The site considered here, on a phosphoglycerate mutase from Bacteroidota, poses a problem of mixed chemistry. Its largely helical surface sets leucine and phenylalanine among lysines, acids and amides, so a binder has to cover nonpolar patches without stranding the polar groups beside them.

Target sequence: MKTIFLLRHAKSDWSNKELLDYNRPLNNRGLKDASFMSKLLKDKLSFIEAVYSSTATRAEQTTHFFAKEFGIKKEDVYWKKEIYDYHYEMQKLIRILLTIENRFQQVLFVGHNPGISEMAFYLCGEPCITMPTCCILKIELQINHWEEISANCGNYIFQEYPKKYKNK

Starting nanobody sequence: QVQLQESGGGLVQPGGSLRLSCAASGSISSLIAMGWYRQDPGKGRELVALIIVGDYKSYAGSVKGRFTISRDNAKNTVYLEMSSLKPEDTAVYYCNALDGSDFDNDPGFWGQGTQVTVSS

In silico complex, binder last:
Amino acid sequence: MKTIFLLRHAKSDWSNKELLDYNRPLNNRGLKDASFMSKLLKDKLSFIEAVYSSTATRAEQTTHFFAKEFGIKKEDVYWKKEIYDYHYEMQKLIRILLTIENRFQQVLFVGHNPGISEMAFYLCGEPCITMPTCCILKIELQINHWEEISANCGNYIFQEYPKKYKNK
Amino acid sequence: QVQLQESGGGLVQPGGSLRLSCAASGSISSLIAMGWYRQDPGKGRELVALIIVGDYKSYAGSVKGRFTISRDNAKNTVYLEMSSLKPEDTAVYYCNALDGSDFDNDPGFWGQGTQVTVSS
């Protein structure tokens, strides 16, 4: 069995409209949410062996909080610009999952909407969610090798997101 | 409450170097990030460099390879080493610190700024 945690990057900073979107960083709320959500995921006793992450600035910043919290070695963080480039092309995102090393049982995947939400639906058939920023979805995949990924090969286990825990 | 003291700004010729310092004091145990922003007259602040928990560093594309952020934990001080300075780097540079324990303080804490001017 393989487990994937799908993470949408945290909240972006839109105050500088002159930036290329690829370079758009997290805003301060996004930084706080990433810190909080990484600790929340760690407290659930989740085990993470590797990260596959978009190289967009906001995703990179989000990933660093999780990699630190789980003690993930730099060589086990796989930076993939393709995750940014293909965020409207879910089928190409799935091809990235097929390349995950089989020595990893539990992997974090950090990406962008709509692609990451469409990928969640492809894997587990749970159509009711558009992933909010910094949302974590746990999916247990009924496969022994990452190359075996196919439609509906997984079971949705839980989702967590910052709004669930904020005082209103 | 967090107080930030910036220093190291000044006038420098193109191609030159400067080192900015930002010393943090007060209730600093729950800070999750510190960084440098810069502001041109009439524009919003632009993130220049950020250092977050675990000493992970993030840079604006325009400064990658020329600027380096670092932290001295014993002094609670963050540095910005700026090299190969260009006239477009001319700005007021602000230090920012962010407290992870306060969900309602999105702006965080700001220094008063230090002027960097790059001209011949």

Numbering runs sequentially along each chain and follows no antibody scheme. Every structure and outcome here is computed, and nothing has been measured in the lab.

## Trial 1: positions 32's neighbours in CDR2 and CDR3

With histidine in place of Ile52 (CDR2) and serine in place of Asp106 (CDR3), binding is likely to be far poorer. The variant has no reliable placement. Ile52 rests against the target's His64 and Phe65, and Asp106 forms a salt bridge with its Lys32, so losing either nonpolar cover or a charge pair could be responsible.

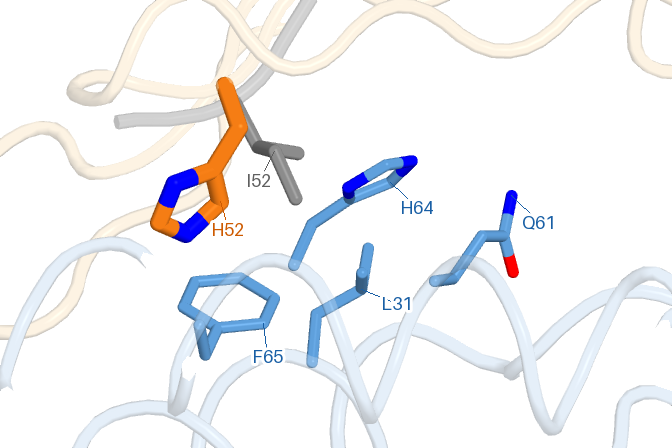
Histidine in place of Ile52, laid onto the earlier pose, with the old side chain gray, the new one orange and the target's Leu31, Gln61, His64 and Phe65 blue. Only one of the repeated predictions is pictured each time, with dashes for its possible hydrogen bonds; a bond that most other predictions lack is treated as absent in the text.

## Trial 2: position 32

For tyrosine in place of Ile32 (CDR1), predicted affinity falls steeply, and the docking becomes uncertain. The isoleucine lies against the target's helix at Lys32 and Ser35, where there may be too little room for a ring.

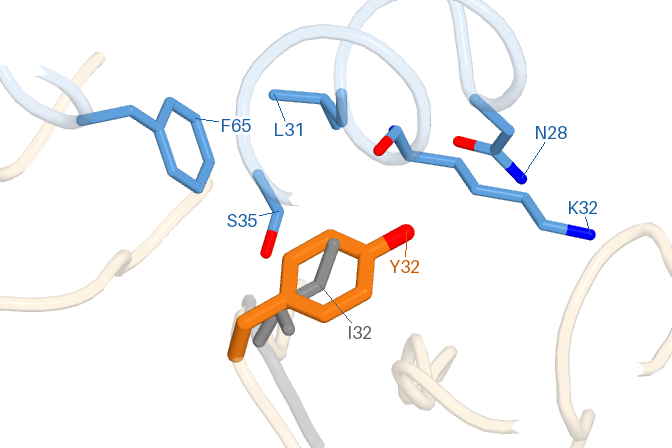
Tyrosine in place of the binder's Ile32, near the target's Leu31, Lys32, Ser35 and Phe65.

## Trial 3: positions 32 and 103

The computed verdict on phenylalanine in place of Ile32 and tyrosine in place of Phe103 (CDR3) is greatly reduced binding. No dependable complex emerges. Phe103 meets the target's Phe36 and Lys166, and its mutation may matter, but the resemblance to trial 2 points toward the ring at binder position 32.

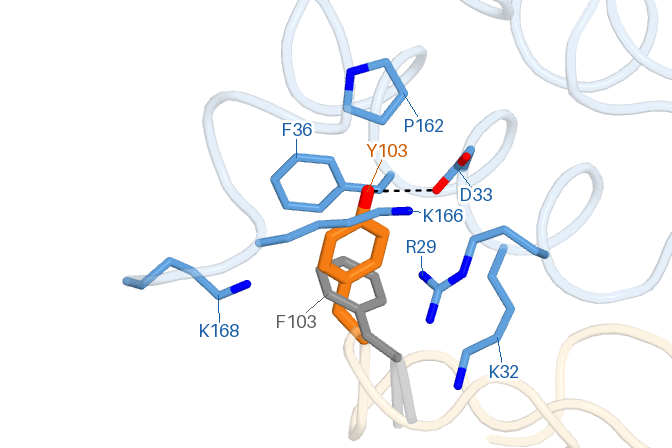
Tyrosine in place of Phe103, near the target's Lys32, Asp33, Phe36 and Lys166.

## Trial 4: positions 50 and 106

Swapping in valine in place of Leu50 (CDR2) and leucine in place of Asp106 is expected to weaken binding. The shorter valine no longer reaches the target's Leu31 and only grazes Gln61. Leu106 still leans on the target's Arg29, but loses the Lys32 salt bridge and a backbone hydrogen bond to Asn28. Both mutations remove contacts, so either may contribute.

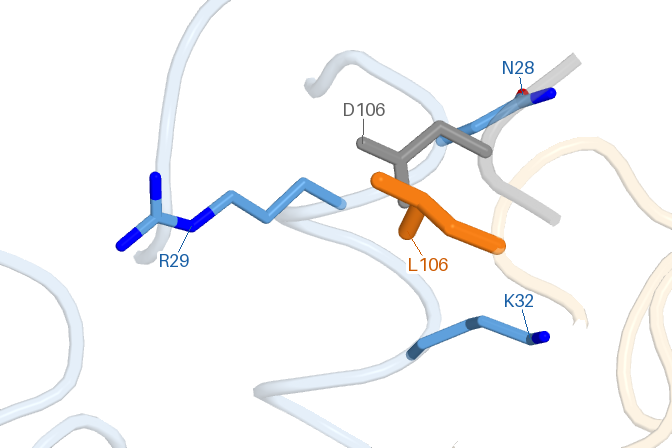
Leucine in place of Asp106, near the target's Asn28, Arg29 and Lys32.

## Trial 5: positions 104 and 106

The variant with glycine in place of Asp104 (CDR3) and tryptophan in place of Asp106 probably binds far worse. Asp104 only brushes the target's Lys32, and glycine makes no lasting contact. Trp106 spreads across the target's Arg29, Lys32 and Lys166 but cannot pair with their charges. Removing acids beside this basic patch may be costly, and glycine may also loosen the loop.

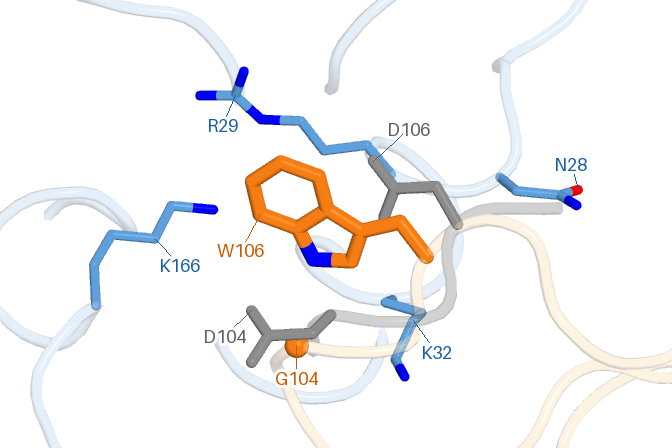
Glycine in place of Asp104 and tryptophan in place of Asp106, near the target's Arg29, Lys32 and Lys166.

## Trial 6: positions 98 and 102

Between the running best and a variant with arginine in place of Leu98 and tyrosine in place of Asp102, both in CDR3, the prediction strongly favors the running best. Arg98 retains contact with the target's Asn28 and Leu31 and adds a salt bridge to Asp13. Tyr102 lies along the target's Arg29, Lys32 and Lys166. However, the binder shifts, positions 102 and 105 lose their backbone hydrogen bonds to Lys32, and Phe103 leaves Phe36. The new contacts apparently cannot make up for the old seating.

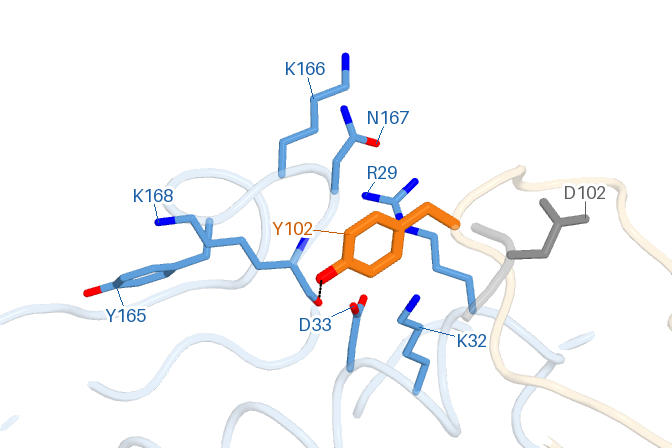
Tyrosine in place of Asp102, with the old binder laid onto the new pose, near the target's Arg29, Lys32 and Lys166.

## Trial 7: positions 103 and 104

If tyrosine is put in place of both Phe103 and Asp104, binding is likely to be better. Tyr103 keeps a ring against the target's Phe36 and adds a hydrogen bond to Asp33. Tyr104, replacing a marginal contact, rests on the target's Tyr165 and Lys166 and hydrogen-bonds to the Tyr165 backbone. Combining ring contact with polar bonding plausibly suits this mixed surface, although Ile52 loses the target's His64 and Asp106 its bond to Asn28. Both tyrosines enter the running best.

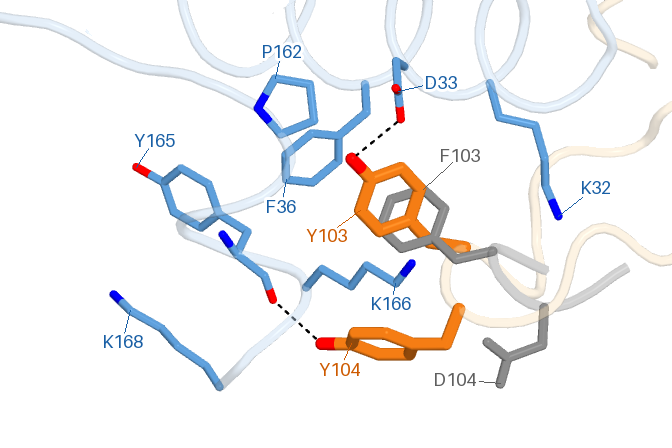
Tyrosines in place of Phe103 and Asp104, near the target's Asp33, Phe36, Tyr165 and Lys166.

## Trial 8: positions 98 and 104

With lysine in place of Leu98 and valine in place of Tyr104, predicted affinity drops sharply, and the binder finds no convincing position. Leu98 covers the target's Asn28, Leu31 and Lys32, where another positive charge may be unwelcome, as trial 6 also suggests. Valine, meanwhile, cannot supply the hydroxyl that tyrosine offers to the target's Tyr165.

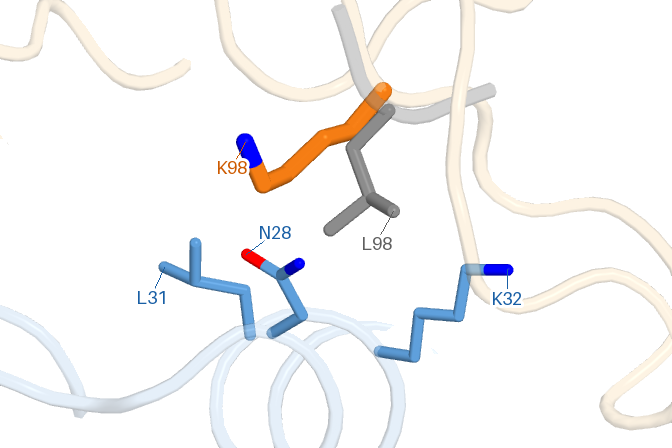
Lysine in place of Leu98, near the target's Asn28, Leu31 and Lys32.

## Trial 9: positions 103 and 107

For glutamate in place of Tyr103 and aspartate in place of Pro107 (CDR3), the modelled verdict is essentially unchanged binding. Glu103 gives up the contacts with the target's Lys32, Asp33 and Phe36. Asp107 makes a backbone hydrogen bond to Asn28, where proline only skims Lys32, and Asp106 gains a salt bridge to Arg29. These gains may offset the loss, so a ring at 103 seems dispensable in this setting. Neither mutation is kept.

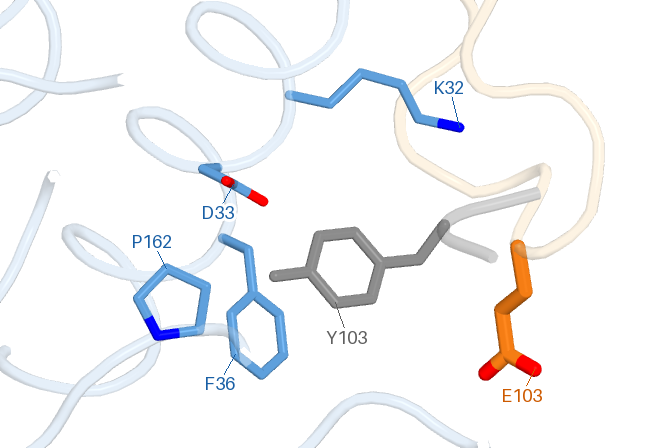
Glutamate in place of Tyr103, near the target's Lys32, Asp33 and Phe36.

## Trial 10: positions 58 and 96

Introducing asparagine in place of Ser58 (CDR2) and aspartate in place of Asn96 (CDR3) is predicted to leave a weaker binder. Asn58 preserves the hydrogen bond to the target's Gln61, and Asp96 turns a faint contact with Asn28 into a hydrogen bond. The contacts do not explain the decline.

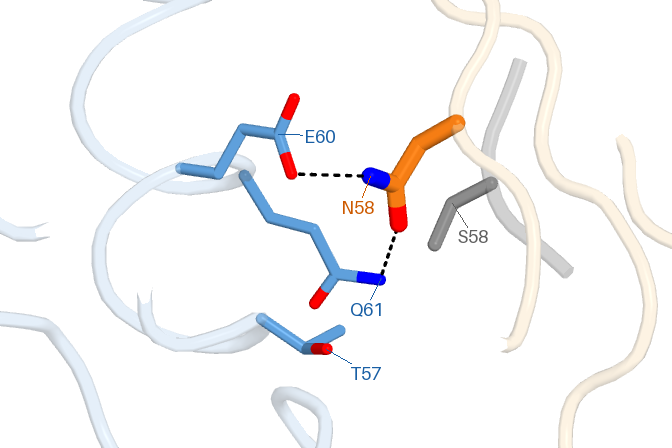
Asparagine in place of Ser58, near the target's Thr57, Glu60 and Gln61.

## Trial 11: positions 50 and 53

A variant with lysine in place of Leu50 and leucine in place of Val53 (CDR2) probably binds much worse. Its placement is unreliable. Lysine would bring a charge to the target's nonpolar Leu31, while leucine might crowd Phe65 and Lys68, which the smaller valine touches.

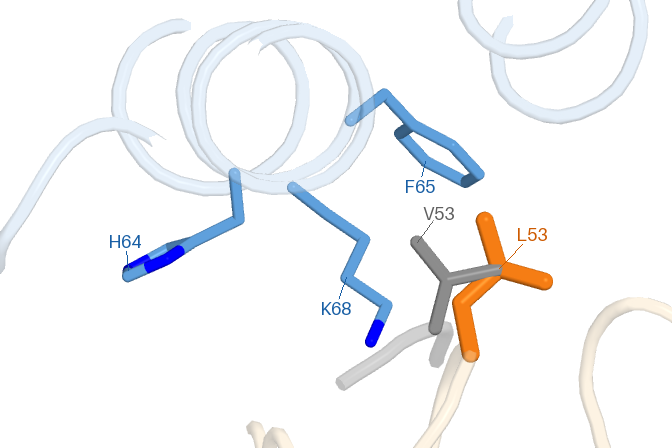
Leucine in place of Val53, laid onto the earlier pose, near the target's His64, Phe65 and Lys68.

## Trial 12: positions 50 and 103

Set against methionine in place of Leu50 and tryptophan in place of Tyr103, the running best is the better predicted binder. Met50 still meets the target's Leu31. Trp103 holds the Asp33 hydrogen bond and extends to Pro162, Tyr165 and Lys166. Yet the binder's Ile32 and Val53 lose the target's Ser35 and Lys68, respectively, so the mutations may disturb the fit elsewhere.

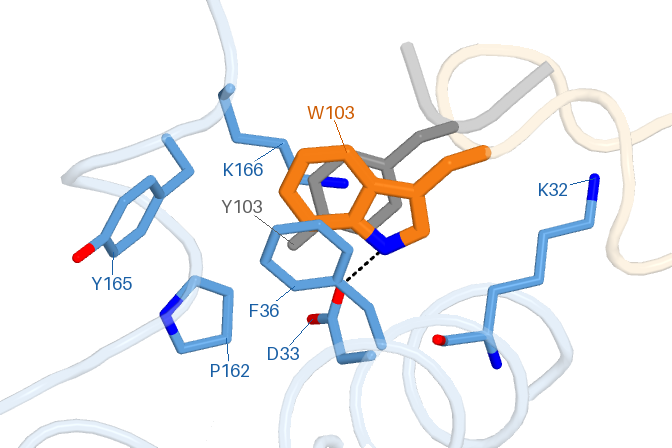
Tryptophan in place of Tyr103, near the target's Asp33, Phe36, Pro162 and Tyr165.

## Trial 13: positions 56 and 58

If threonine is put in place of Tyr56 (CDR2) and leucine in place of Ser58, binding is expected to be far poorer. No trustworthy arrangement results. Tyr56 lies against the target's Gln61 and His64 and hydrogen-bonds to Glu60, a span that threonine may be too short to cover. Leucine also lacks the hydroxyl that Ser58 offers Gln61.

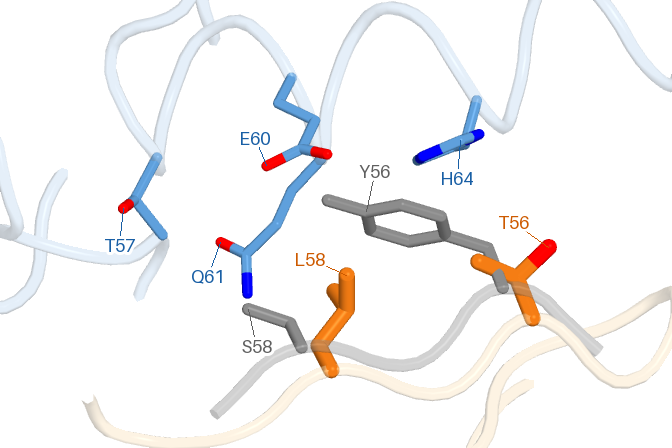
Threonine in place of Tyr56 and leucine in place of Ser58, near the target's Glu60, Gln61 and His64.

## Trial 14: position 58

For tyrosine in place of Ser58, predicted affinity rises. The hydrogen bond to the target's Gln61 disappears, but the ring settles against Pro25 and Thr57. The binder's Ile32 and Ile52 also reach the target's Leu31, and Ile52 regains His64, though Val53 leaves Phe65. Broad surface contact appears to be worth more here than the serine's bond. Tyr58 joins the running best.

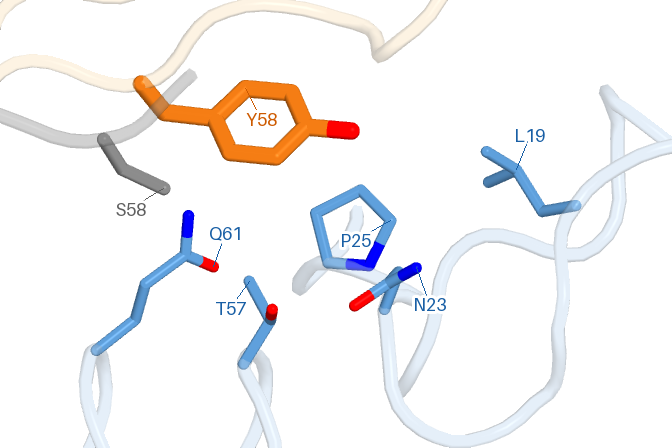
Tyrosine in place of Ser58, near the target's Pro25, Thr57 and Gln61.

## Trial 15: positions 56 and 100

The computed verdict on leucine in place of both Tyr56 and Gly100 (CDR3) is improved binding. Leu56 gives up the target's Glu60 but still covers Gln61 and His64. Where glycine has no stable contact, Leu100 meets the target's Phe36 and Lys39, and Asp106 gains a salt bridge to Lys166. Covering more of Phe36 is a plausible benefit, though neither mutation is tested alone. Both are kept.

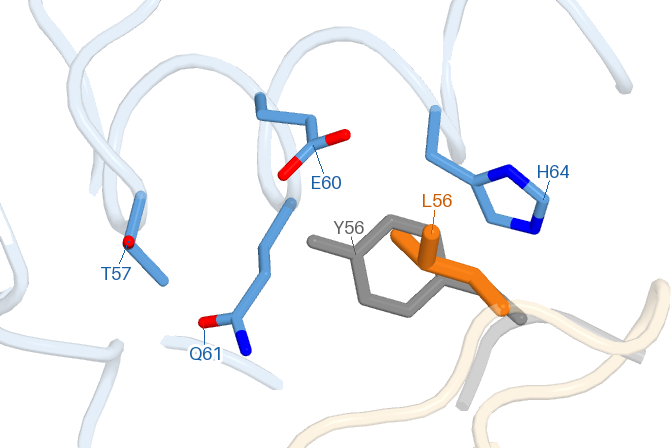
Leucine in place of Tyr56, near the target's Glu60, Gln61 and His64.

## The resulting design and its site

The best design overall carries Leu56, Tyr58, Leu100, Tyr103 and Tyr104. It is predicted to bind far better than the starting nanobody, with a confidently modelled interface.

Final sequence: QVQLQESGGGLVQPGGSLRLSCAASGSISSLIAMGWYRQDPGKGRELVALIIVGDLKYYAGSVKGRFTISRDNAKNTVYLEMSSLKPEDTAVYYCNALDLSDYYNDPGFWGQGTQVTVSS

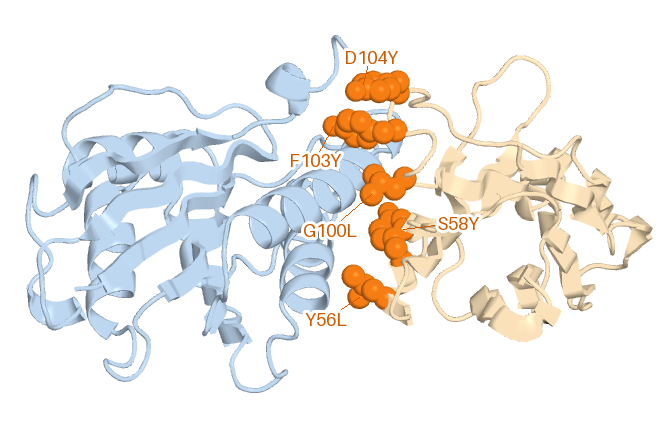
The whole final complex, with the target pale blue, the binder pale orange and side chains that differ from the start as orange spheres.

The predictions favor an aliphatic center, with the binder's Ile32, Leu50, Ile52 and Leu98 gathered around the target's Leu31. Beside it, they favor leucine at 56 against the target's Gln61 and His64, and at 100 against Phe36 and Lys39. Tyrosine suits binder position 58, over the target's Pro25 and Thr57, and positions 103 and 104, where the hydroxyls can reach Asp33 and the Tyr165 backbone. The evidence is cleanest for 58, which changes alone.

The predictions also favor an acid at binder position 106, near the target's Arg29, Lys32 and Lys166, and a CDR3 backbone that keeps its hydrogen bonds to Lys32 and Asn28. They argue against rings at binder position 32 and, less certainly because those mutations come in pairs, against positive charge at 50 or 98 and uncharged replacements at 106. Extra contacts appear to be of little use when they unseat the rest of the interface.